The target is Protein MIX23 from Eumalacostraca, and the binder is a nanobody. Residues are numbered sequentially along each chain as shown.

Target sequence: MSTEDKPQISCDDIGLLLKEMRAIDDKIIYQLNLATPTASFRKEEDPTENCKELFSHLEKTYKDRSTLITNCLDEFRSNVRGLAEKFSTNKDDYILHRKLRSEQSKVRELQSELTIEEIIRQRSLKAFEEKCKLFFKPSVK

Starting binder: QVQLVESGGALVQPGGSLRLSCAASGFTLRGAFTRWYRQAPGKEREWVAGMEGYFGSTSYEDSVKGRFTISRDDARNTVYLQMNSLKPEDTAVYYCNVISSLSYWGQGTQVTVSS

Structure prediction before any mutation:
Amino acid sequence: MSTEDKPQISCDDIGLLLKEMRAIDDKIIYQLNLATPTASFRKEEDPTENCKELFSHLEKTYKDRSTLITNCLDEFRSNVRGLAEKFSTNKDDYILHRKLRSEQSKVRELQSELTIEEIIRQRSLKAFEEKCKLFFKPSVK
Amino acid sequence: QVQLVESGGALVQPGGSLRLSCAASGFTLRGAFTRWYRQAPGKEREWVAGMEGYFGSTSYEDSVKGRFTISRDDARNTVYLQMNSLKPEDTAVYYCNVISSLSYWGQGTQVTVSS
Repeated sequence: MSTEDKPQISCDDIGLLLKEMRAIDDKIIYQLNLATPTASFRKEEDPTENCKELFSHLEKTYKDRSTLITNCLDEFRSNVRGLAEKFSTNKDDYILHRKLRSEQSKVRELQSELTIEEIIRQRSLKAFEEKCKLFFKPSVK
Repeated sequence: QVQLVESGGALVQPGGSLRLSCAASGFTLRGAFTRWYRQAPGKEREWVAGMEGYFGSTSYEDSVKGRFTISRDDARNTVYLQMNSLKPEDTAVYYCNVISSLSYWGQGTQVTVSS
């Protein structure tokens, strides 16, 4: 076996992947909201550096997830365009119409996931700010 | 180039233990979402455990809770799956998966639990 024989995660599985990742997000947000010592931070020789590391991690995490989602959106939108073109010349093809509706539904569902991701990102940034406001004020948007 | 290489799979008796390793190159595991999956012959690949990269928060499939532990050694850029109290039902190829802007998979390592 080689590492190159394994398939990428299919975009048909993106919904299940996001559900799994978001279950762990809830634990992260909970940790950020605790008023306890930072067991997850390194021992505190420099809280400003710890807050910079945390911010960098949050930025990368949500950027990478956004990229995963937009890559799959691009794939689904391409599928919709292809099916719509075929359907425009075969309007009596019931199977083609069902395929088009199914792909359009995937686009709508995945678009809503971006809205959810922004809500989660803002919650994480708010928790970050409350934890780190005395040490580090990053440029966020 | 990102690569994940699993190792540690073996034949063990029921009740035994194994530690699987997944060594990463081409990126840093700290900060990445890491998972273990397994696939038995004729079955779909199933999720086993996951770990968030910064806080190390973990989650486990119900059938392995209390028996399996995911962990990470940042200095070696390696994630582990410690498997205790192994059962014949745990027989499968185990895969490491890492999520960043793309999803990356290792080649898998065979675990066989048999007397």

Every structure and binding outcome below is computed, a plausible guess from a structure prediction model and not a lab measurement.

## Variant 1: S59I/I99W

With S59I/I99W, the binder was expected to bind less tightly. S59 (CDR2) had no steady target contact, while I99 (CDR3) sat against the target's L17 and L68. The model couldn't place this variant reliably, so its new contacts can't be read. Tryptophan is much bulkier than isoleucine and may not have fitted that greasy spot, but S59I changed too. The running best was still the starting design.

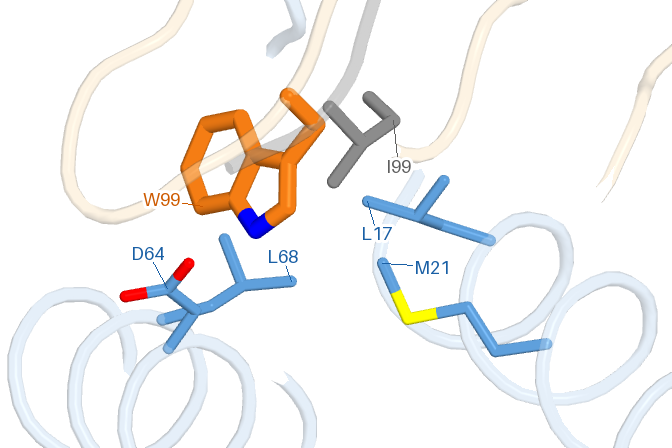
Close-up of I99W, with the old side chain in gray, the new one in orange and the target's L17, M21, D64 and L68 in blue. Only one of the repeated predictions is pictured each time, with dashes for its possible hydrogen bonds; a bond that most other predictions lack is treated as absent in the text.

## Variant 2: E52Y/S101N

Flag on E52Y/S101N: possible affinity loss, according to the model. In the running best, E52 (CDR2) hydrogen-bonded to the target's H57 and lay against its I24 and I28. S101 (CDR3) rested on the target's D64 and T67. The variant's placement was too uncertain to show what replaced those contacts. One likely cost is the glutamate's charge, which tyrosine lacks. Neither mutation was kept.

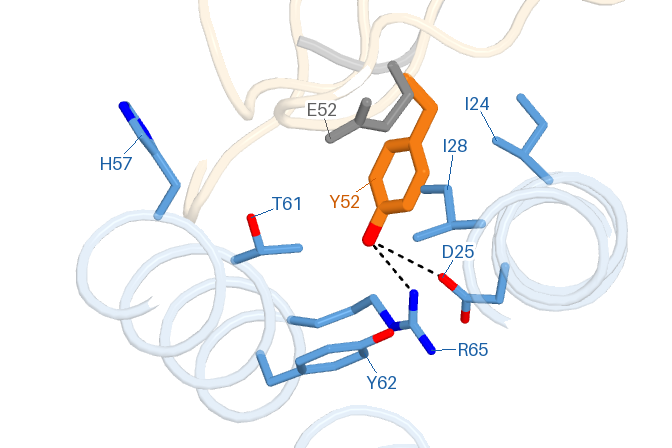
Close-up of E52Y, with the target's I24, D25, I28, H57, T61, Y62 and R65.

## Variant 3: R30I/E52S

The R30I/E52S variant was predicted to bind the target worse. R30 (CDR1) had formed a salt bridge with the target's E53, and E52 had its hydrogen bond to the target's H57. Isoleucine can't form a salt bridge, and serine is shorter and uncharged, so losing polar anchors is a reasonable inference. The model gave no dependable placement to check it against, and the starting design remained the running best.

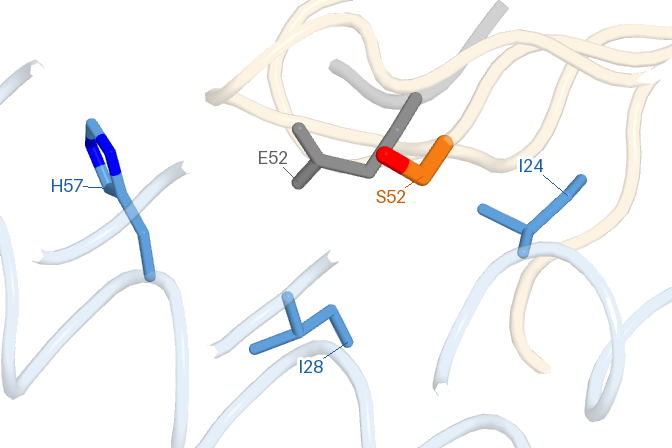
Close-up of E52S, with the target's I24, I28 and H57.

## Variant 4: F33M/S59G

With F33M/S59G, the binder was expected to bind less tightly. F33 (CDR1) had its ring against the target's E20, M21 and I24; S59 again had no steady contact to lose. Methionine is still hydrophobic but has no aromatic ring, which may matter here. The variant's position on the target was unclear, so that stays a guess, and the two mutations can't be separated. Both were dropped.

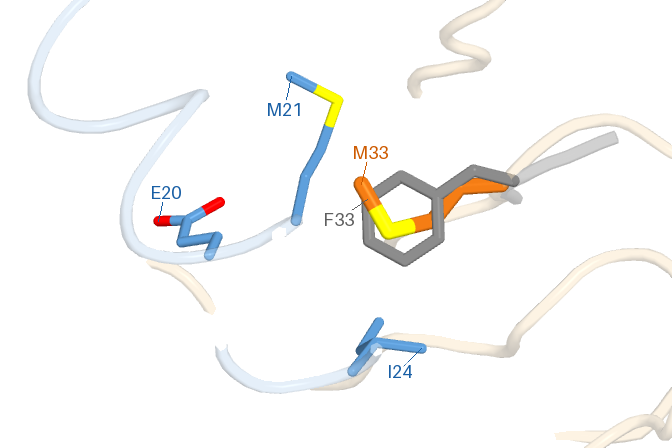
Close-up of F33M, with the target's E20, M21 and I24.

## Variant 5: G31D/S57Y

Flag on G31D/S57Y: possible affinity gain, by the model's estimate. G31 (CDR1) had only grazed the target's H57 and T61, and S57 (CDR2) only its I24 and K27. Afterwards D31 lay against the target's K60, while Y57 covered its K27 and hydrogen-bonded to its Q31. An acidic residue beside a lysine, plus a large aromatic that can also hydrogen-bond, plausibly suits this polar edge. Both mutations were carried forward together as the new running best.

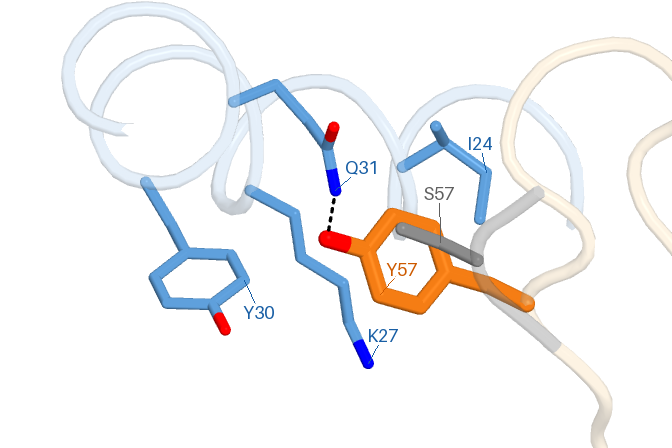
Close-up of S57Y, with the target's I24, K27, Y30 and Q31.

## Variant 6: F55D/S100Y

The F55D/S100Y variant was predicted to bind the target far worse. F55 (CDR2) had been resting on the target's Q31 and L54, whereas S100 (CDR3) made only slight contact with its D64 and L68. Swapping a hydrophobic ring for a small charged side chain probably gave up the contact with L54. No trustworthy placement came out, though, and S100Y may have contributed. The running best kept F55 and S100.

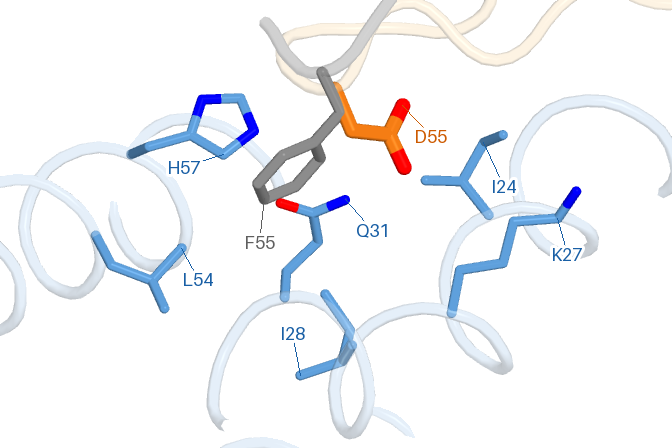
Close-up of F55D, with the variant laid onto the earlier design's pose and the target's I24, K27, I28, Q31, L54 and H57 drawn.

## Variant 7: F55L/S103P

With F55L/S103P, the binder was expected to bind less tightly. L55 touched the target's I28 but no longer its Q31 or L54. S103 (CDR3) had made two hydrogen bonds, one backbone-to-backbone with the target's Q8 and one from its side chain to the backbone of I9. P103 kept only hydrophobic contact with I9. Proline has neither a hydroxyl nor a backbone N–H, which fits the missing bonds. I99 did gain the target's M21, but the variant wasn't kept.

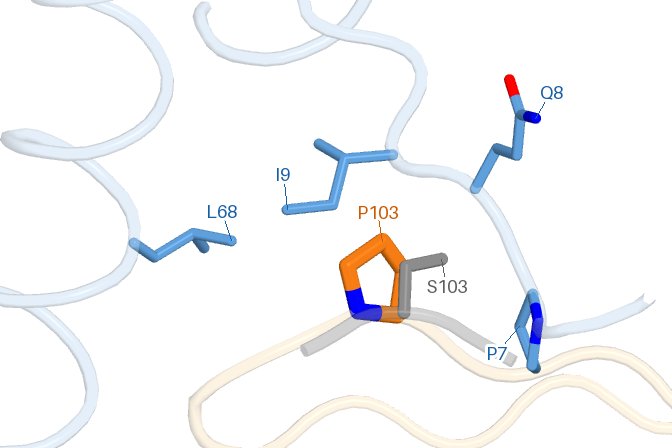
Close-up of S103P, with the target's P7, Q8, I9 and L68.

## Variant 8: R35N/S103T

Flag on R35N/S103T: possible affinity loss, as modelled. R35 (CDR1) had lain along the target's L17, and N35 held no steady contact. T103 met the target's I9 and L68 but lost both of serine's hydrogen bonds. The binder also settled differently: E52 regained its bond to the target's H57, while D31 left K60 and F33 left E20. Asparagine is shorter than arginine and uncharged, a plausible part of the cost. The running best was unchanged.

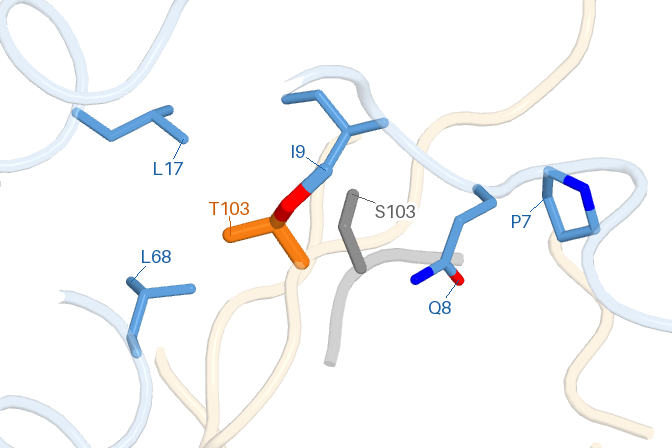
Close-up of S103T, with the target's P7, Q8, I9, L17 and L68.

## Variant 9: S100T/L102R

The S100T/L102R variant was predicted to bind the target better. The contacts don't really explain why. T100 still only skimmed the target's D64 and L68, adding K60, and R102 (CDR3) traded a faint touch on N71 for one on L68. Elsewhere, Y37 and W105 reached the target's I9, while E52 lost I24 and S103 lost I9. Both mutations went into the new running best, with no way to tell which one helped.

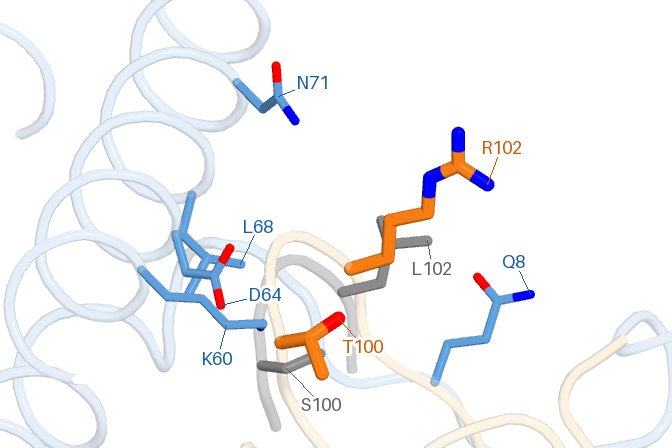
Close-up of S100T and L102R, with the target's Q8, K60, D64, L68 and N71.

## Variant 10: Y54R/Y57E

With Y54R/Y57E, the binder was expected to bind less tightly. R54 (CDR2) stayed on the target's H57 but lost L54. E57 stayed on K27 but gave up both its packing and its hydrogen bond with Q31. The binder shifted, F55 came off the target's I24 and Q31, and new contacts from F33 and E52 didn't rescue the prediction. Losing two aromatic rings is the simplest inference, even with a glutamate placed by a lysine. Y54 and Y57 stayed.

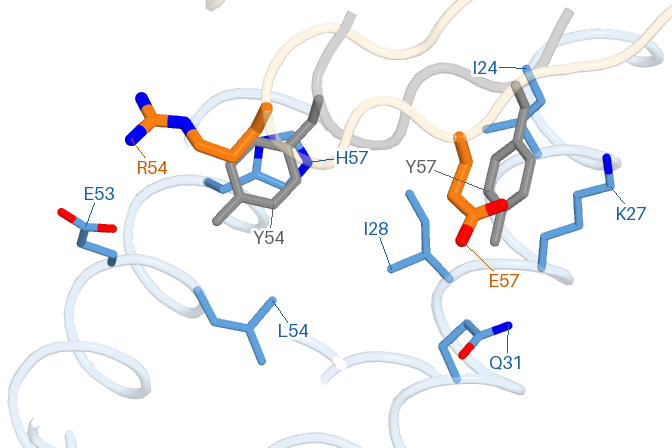
Close-up of Y57E and Y54R, with the target's I24, K27, I28, Q31, E53, L54 and H57.

## Variant 11: Y54M/I99S

Flag on Y54M/I99S: possible large affinity loss, in the model's view. Y54 had covered the target's L54 and H57, and I99 its L17 and L68. Serine is small and polar, so it would be expected to fill a hydrophobic spot poorly. The model couldn't settle on a placement, which leaves the role of Y54M open. The running best carried on with Y54 and I99.

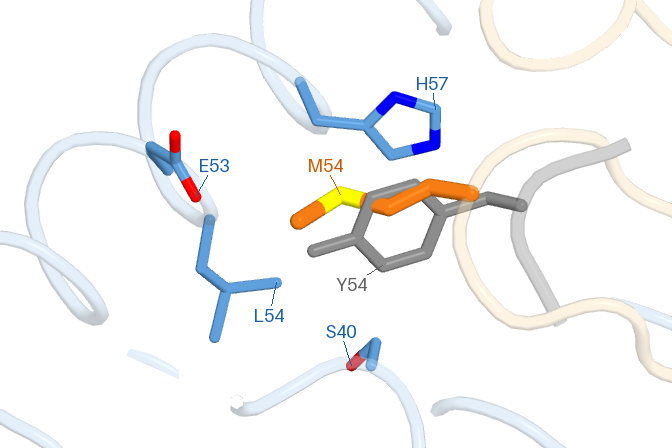
Close-up of Y54M, with the target's S40, E53, L54 and H57.

## Variant 12: F33Y/S101E

The F33Y/S101E variant was predicted to bind the target worse. E101 still touched the target's D64 and T67, but that put two negative charges close together, and repulsion is a fair inference. Y33 kept the target's M21 and lost E20. Around them, R35 came off L17, Y37 off I9 and W47 off E20, although S103 regained I9. The running best stayed put.

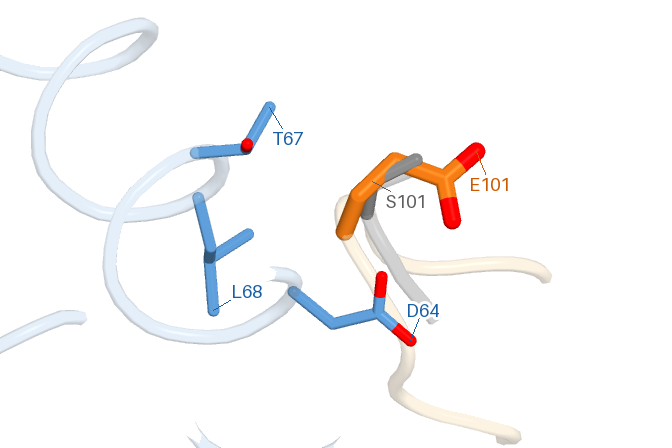
Close-up of S101E, with the target's D64, T67 and L68.

## Variant 13: Y57D/I99W

With Y57D/I99W, the binder was expected to bind much less tightly. Y57 had been holding the target's K27 and Q31, including a hydrogen bond to Q31, and I99 was on its L17 and L68. Aspartate is far smaller than tyrosine and has no ring, so much of that cover was probably lost. With no reliable placement, the share due to I99W is unknown. Neither mutation was carried forward.

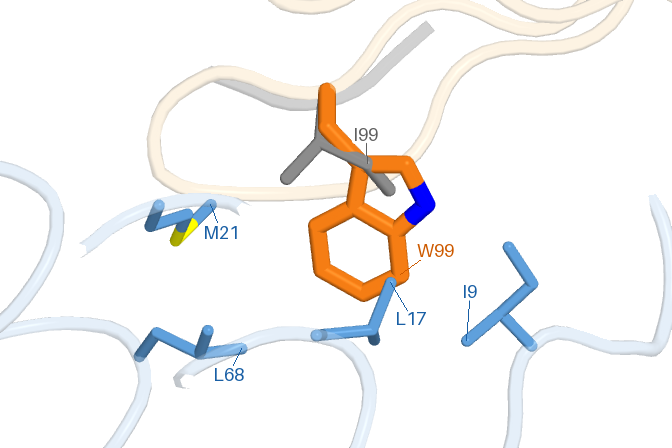
Close-up of I99W, with the target's I9, L17, M21 and L68.

## Variant 14: F33H/Y54V

Flag on F33H/Y54V: possible affinity gain, as predicted. H33 kept the target's E20 and M21, added L17, and hydrogen-bonded to E20. V54 left the target's L54 but met I24, H57, L58 and T61. Histidine can hydrogen-bond where phenylalanine can't, a plausible benefit beside a glutamate. R30 and D31 also gained contact with the target's H57, while Y37 and W105 lost I9. The pair became the new running best, so its gain is shared.

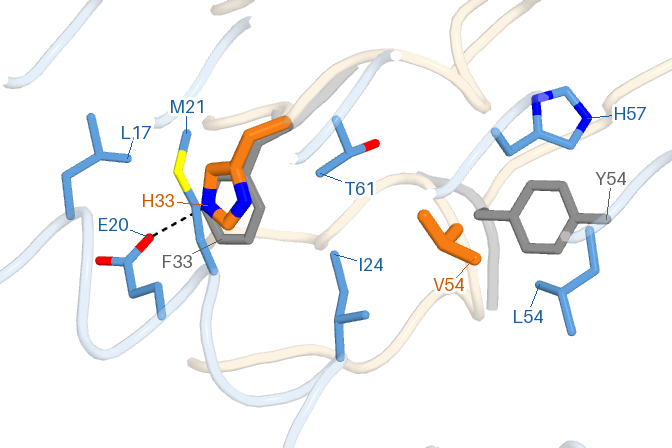
Close-up of Y54V and F33H, with the target's L17, E20, M21, I24, L54, H57 and T61.

## Variant 15: E52R/S103W

The E52R/S103W variant was predicted to bind the target far worse. There was no shortage of new contacts: R52 reached the target's A23 and E20, with a hydrogen bond to E20's backbone, and W103 spread over I9, S10, C11, L17, L68 and C72. But the binder moved, and H33 lost L17 and everything it had with E20. Tryptophan's bulk may have forced that move, though E52R could have too. Both were rejected.

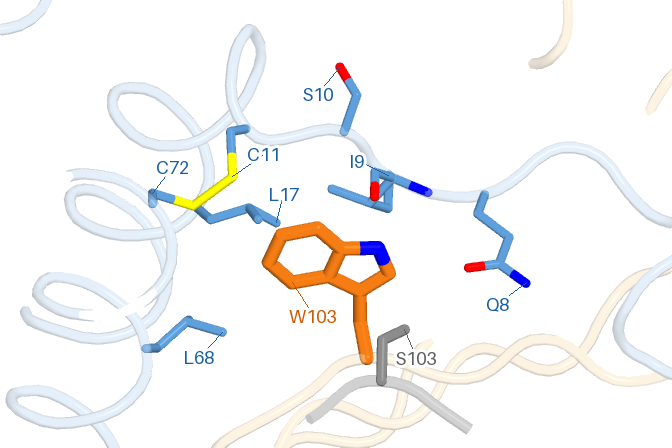
Close-up of S103W, with the target's Q8, I9, S10, C11, L17, L68 and C72.

## Variant 16: H33Y/G50S

With H33Y/G50S, the binder was expected to bind much less tightly. Y33 kept the hydrogen bond to the target's E20 and gained I24, but lost L17. S50 (CDR2) added its own hydrogen bond to E20. The binder shifted all the same: R35 lost its salt bridge with the target's D13, and V54 lost I24 and T61. Extra side-chain bulk at both positions may have caused the shift. H33 and G50 stayed in the running best.

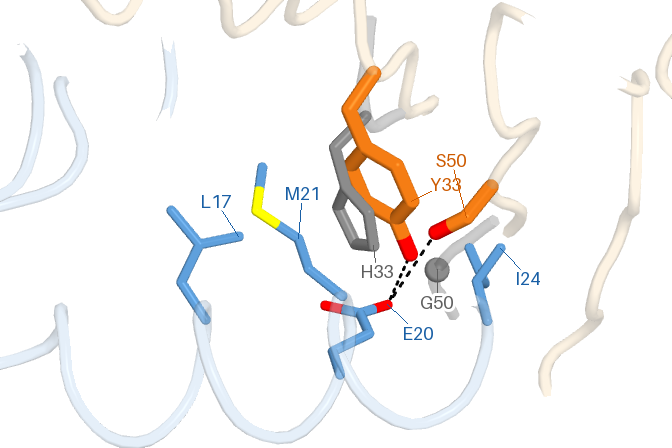
Close-up of H33Y and G50S, with the target's L17, E20, M21 and I24.

## Variant 17: R35N/S103M

Flag on R35N/S103M: possible large affinity loss, by prediction. R35 had been salt-bridged to the target's D13 and E20; N35 merely grazed L17. Asparagine has no positive charge to pair with those acids, the likeliest reason for a loss. M103 swapped the target's Q8 and I9 for L17 and L68, and with the shift R30 and D31 lost H57. The mutations weren't separated, and neither was kept.

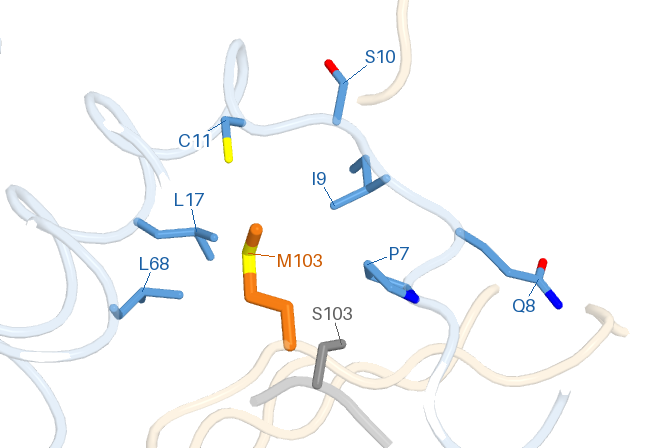
Close-up of S103M, with the target's P7, Q8, I9, S10, C11, L17 and L68.

## Where it ended up

The overall best was the F33H/Y54V design, which also carried G31D, S57Y, S100T and L102R. It was predicted to bind far better than the starting nanobody.

Final binder: QVQLVESGGALVQPGGSLRLSCAASGFTLRDAHTRWYRQAPGKEREWVAGMEGVFGYTSYEDSVKGRFTISRDDARNTVYLQMNSLKPEDTAVYYCNVITSRSYWGQGTQVTVSS

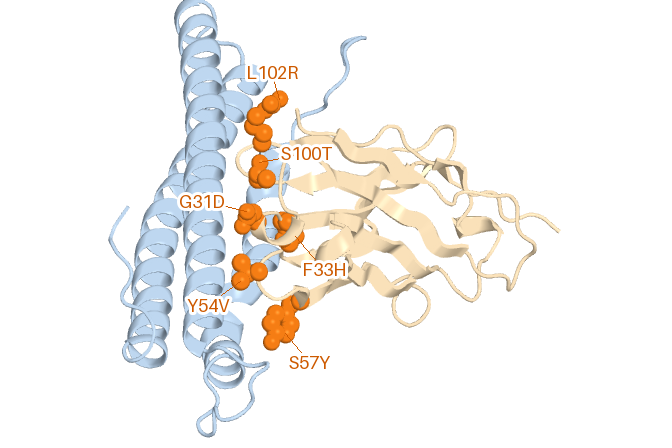
The whole final complex, with the target in pale blue, the binder in pale orange and the side chains that differ from the start as orange spheres.

## What this target wants from a binder

Mutations always came in pairs, so these are leanings that the predictions favor, not proven rules.

Keep a positive charge at 35, facing the target's D13 and E20; asparagine lost out twice. At 33, histidine did best beside E20, while methionine and tyrosine were in losing pairs. Keep I99 on L17 and L68, since both tryptophan and serine fared badly.

In CDR2, position 57 favored tyrosine over K27 and Q31, not a short acid. F55 looked better than leucine or aspartate, V54 better than tyrosine, arginine or methionine, and E52 better than tyrosine, serine or arginine. D31, near K60 and H57, came in with a winning pair.

In CDR3, leave 101 and 103 as small serines. Avoid an acid at 101, next to D64, and bulk at 103, near Q8 and I9. Finally, don't just count new contacts: several losing variants gained some while the binder shifted and lost others.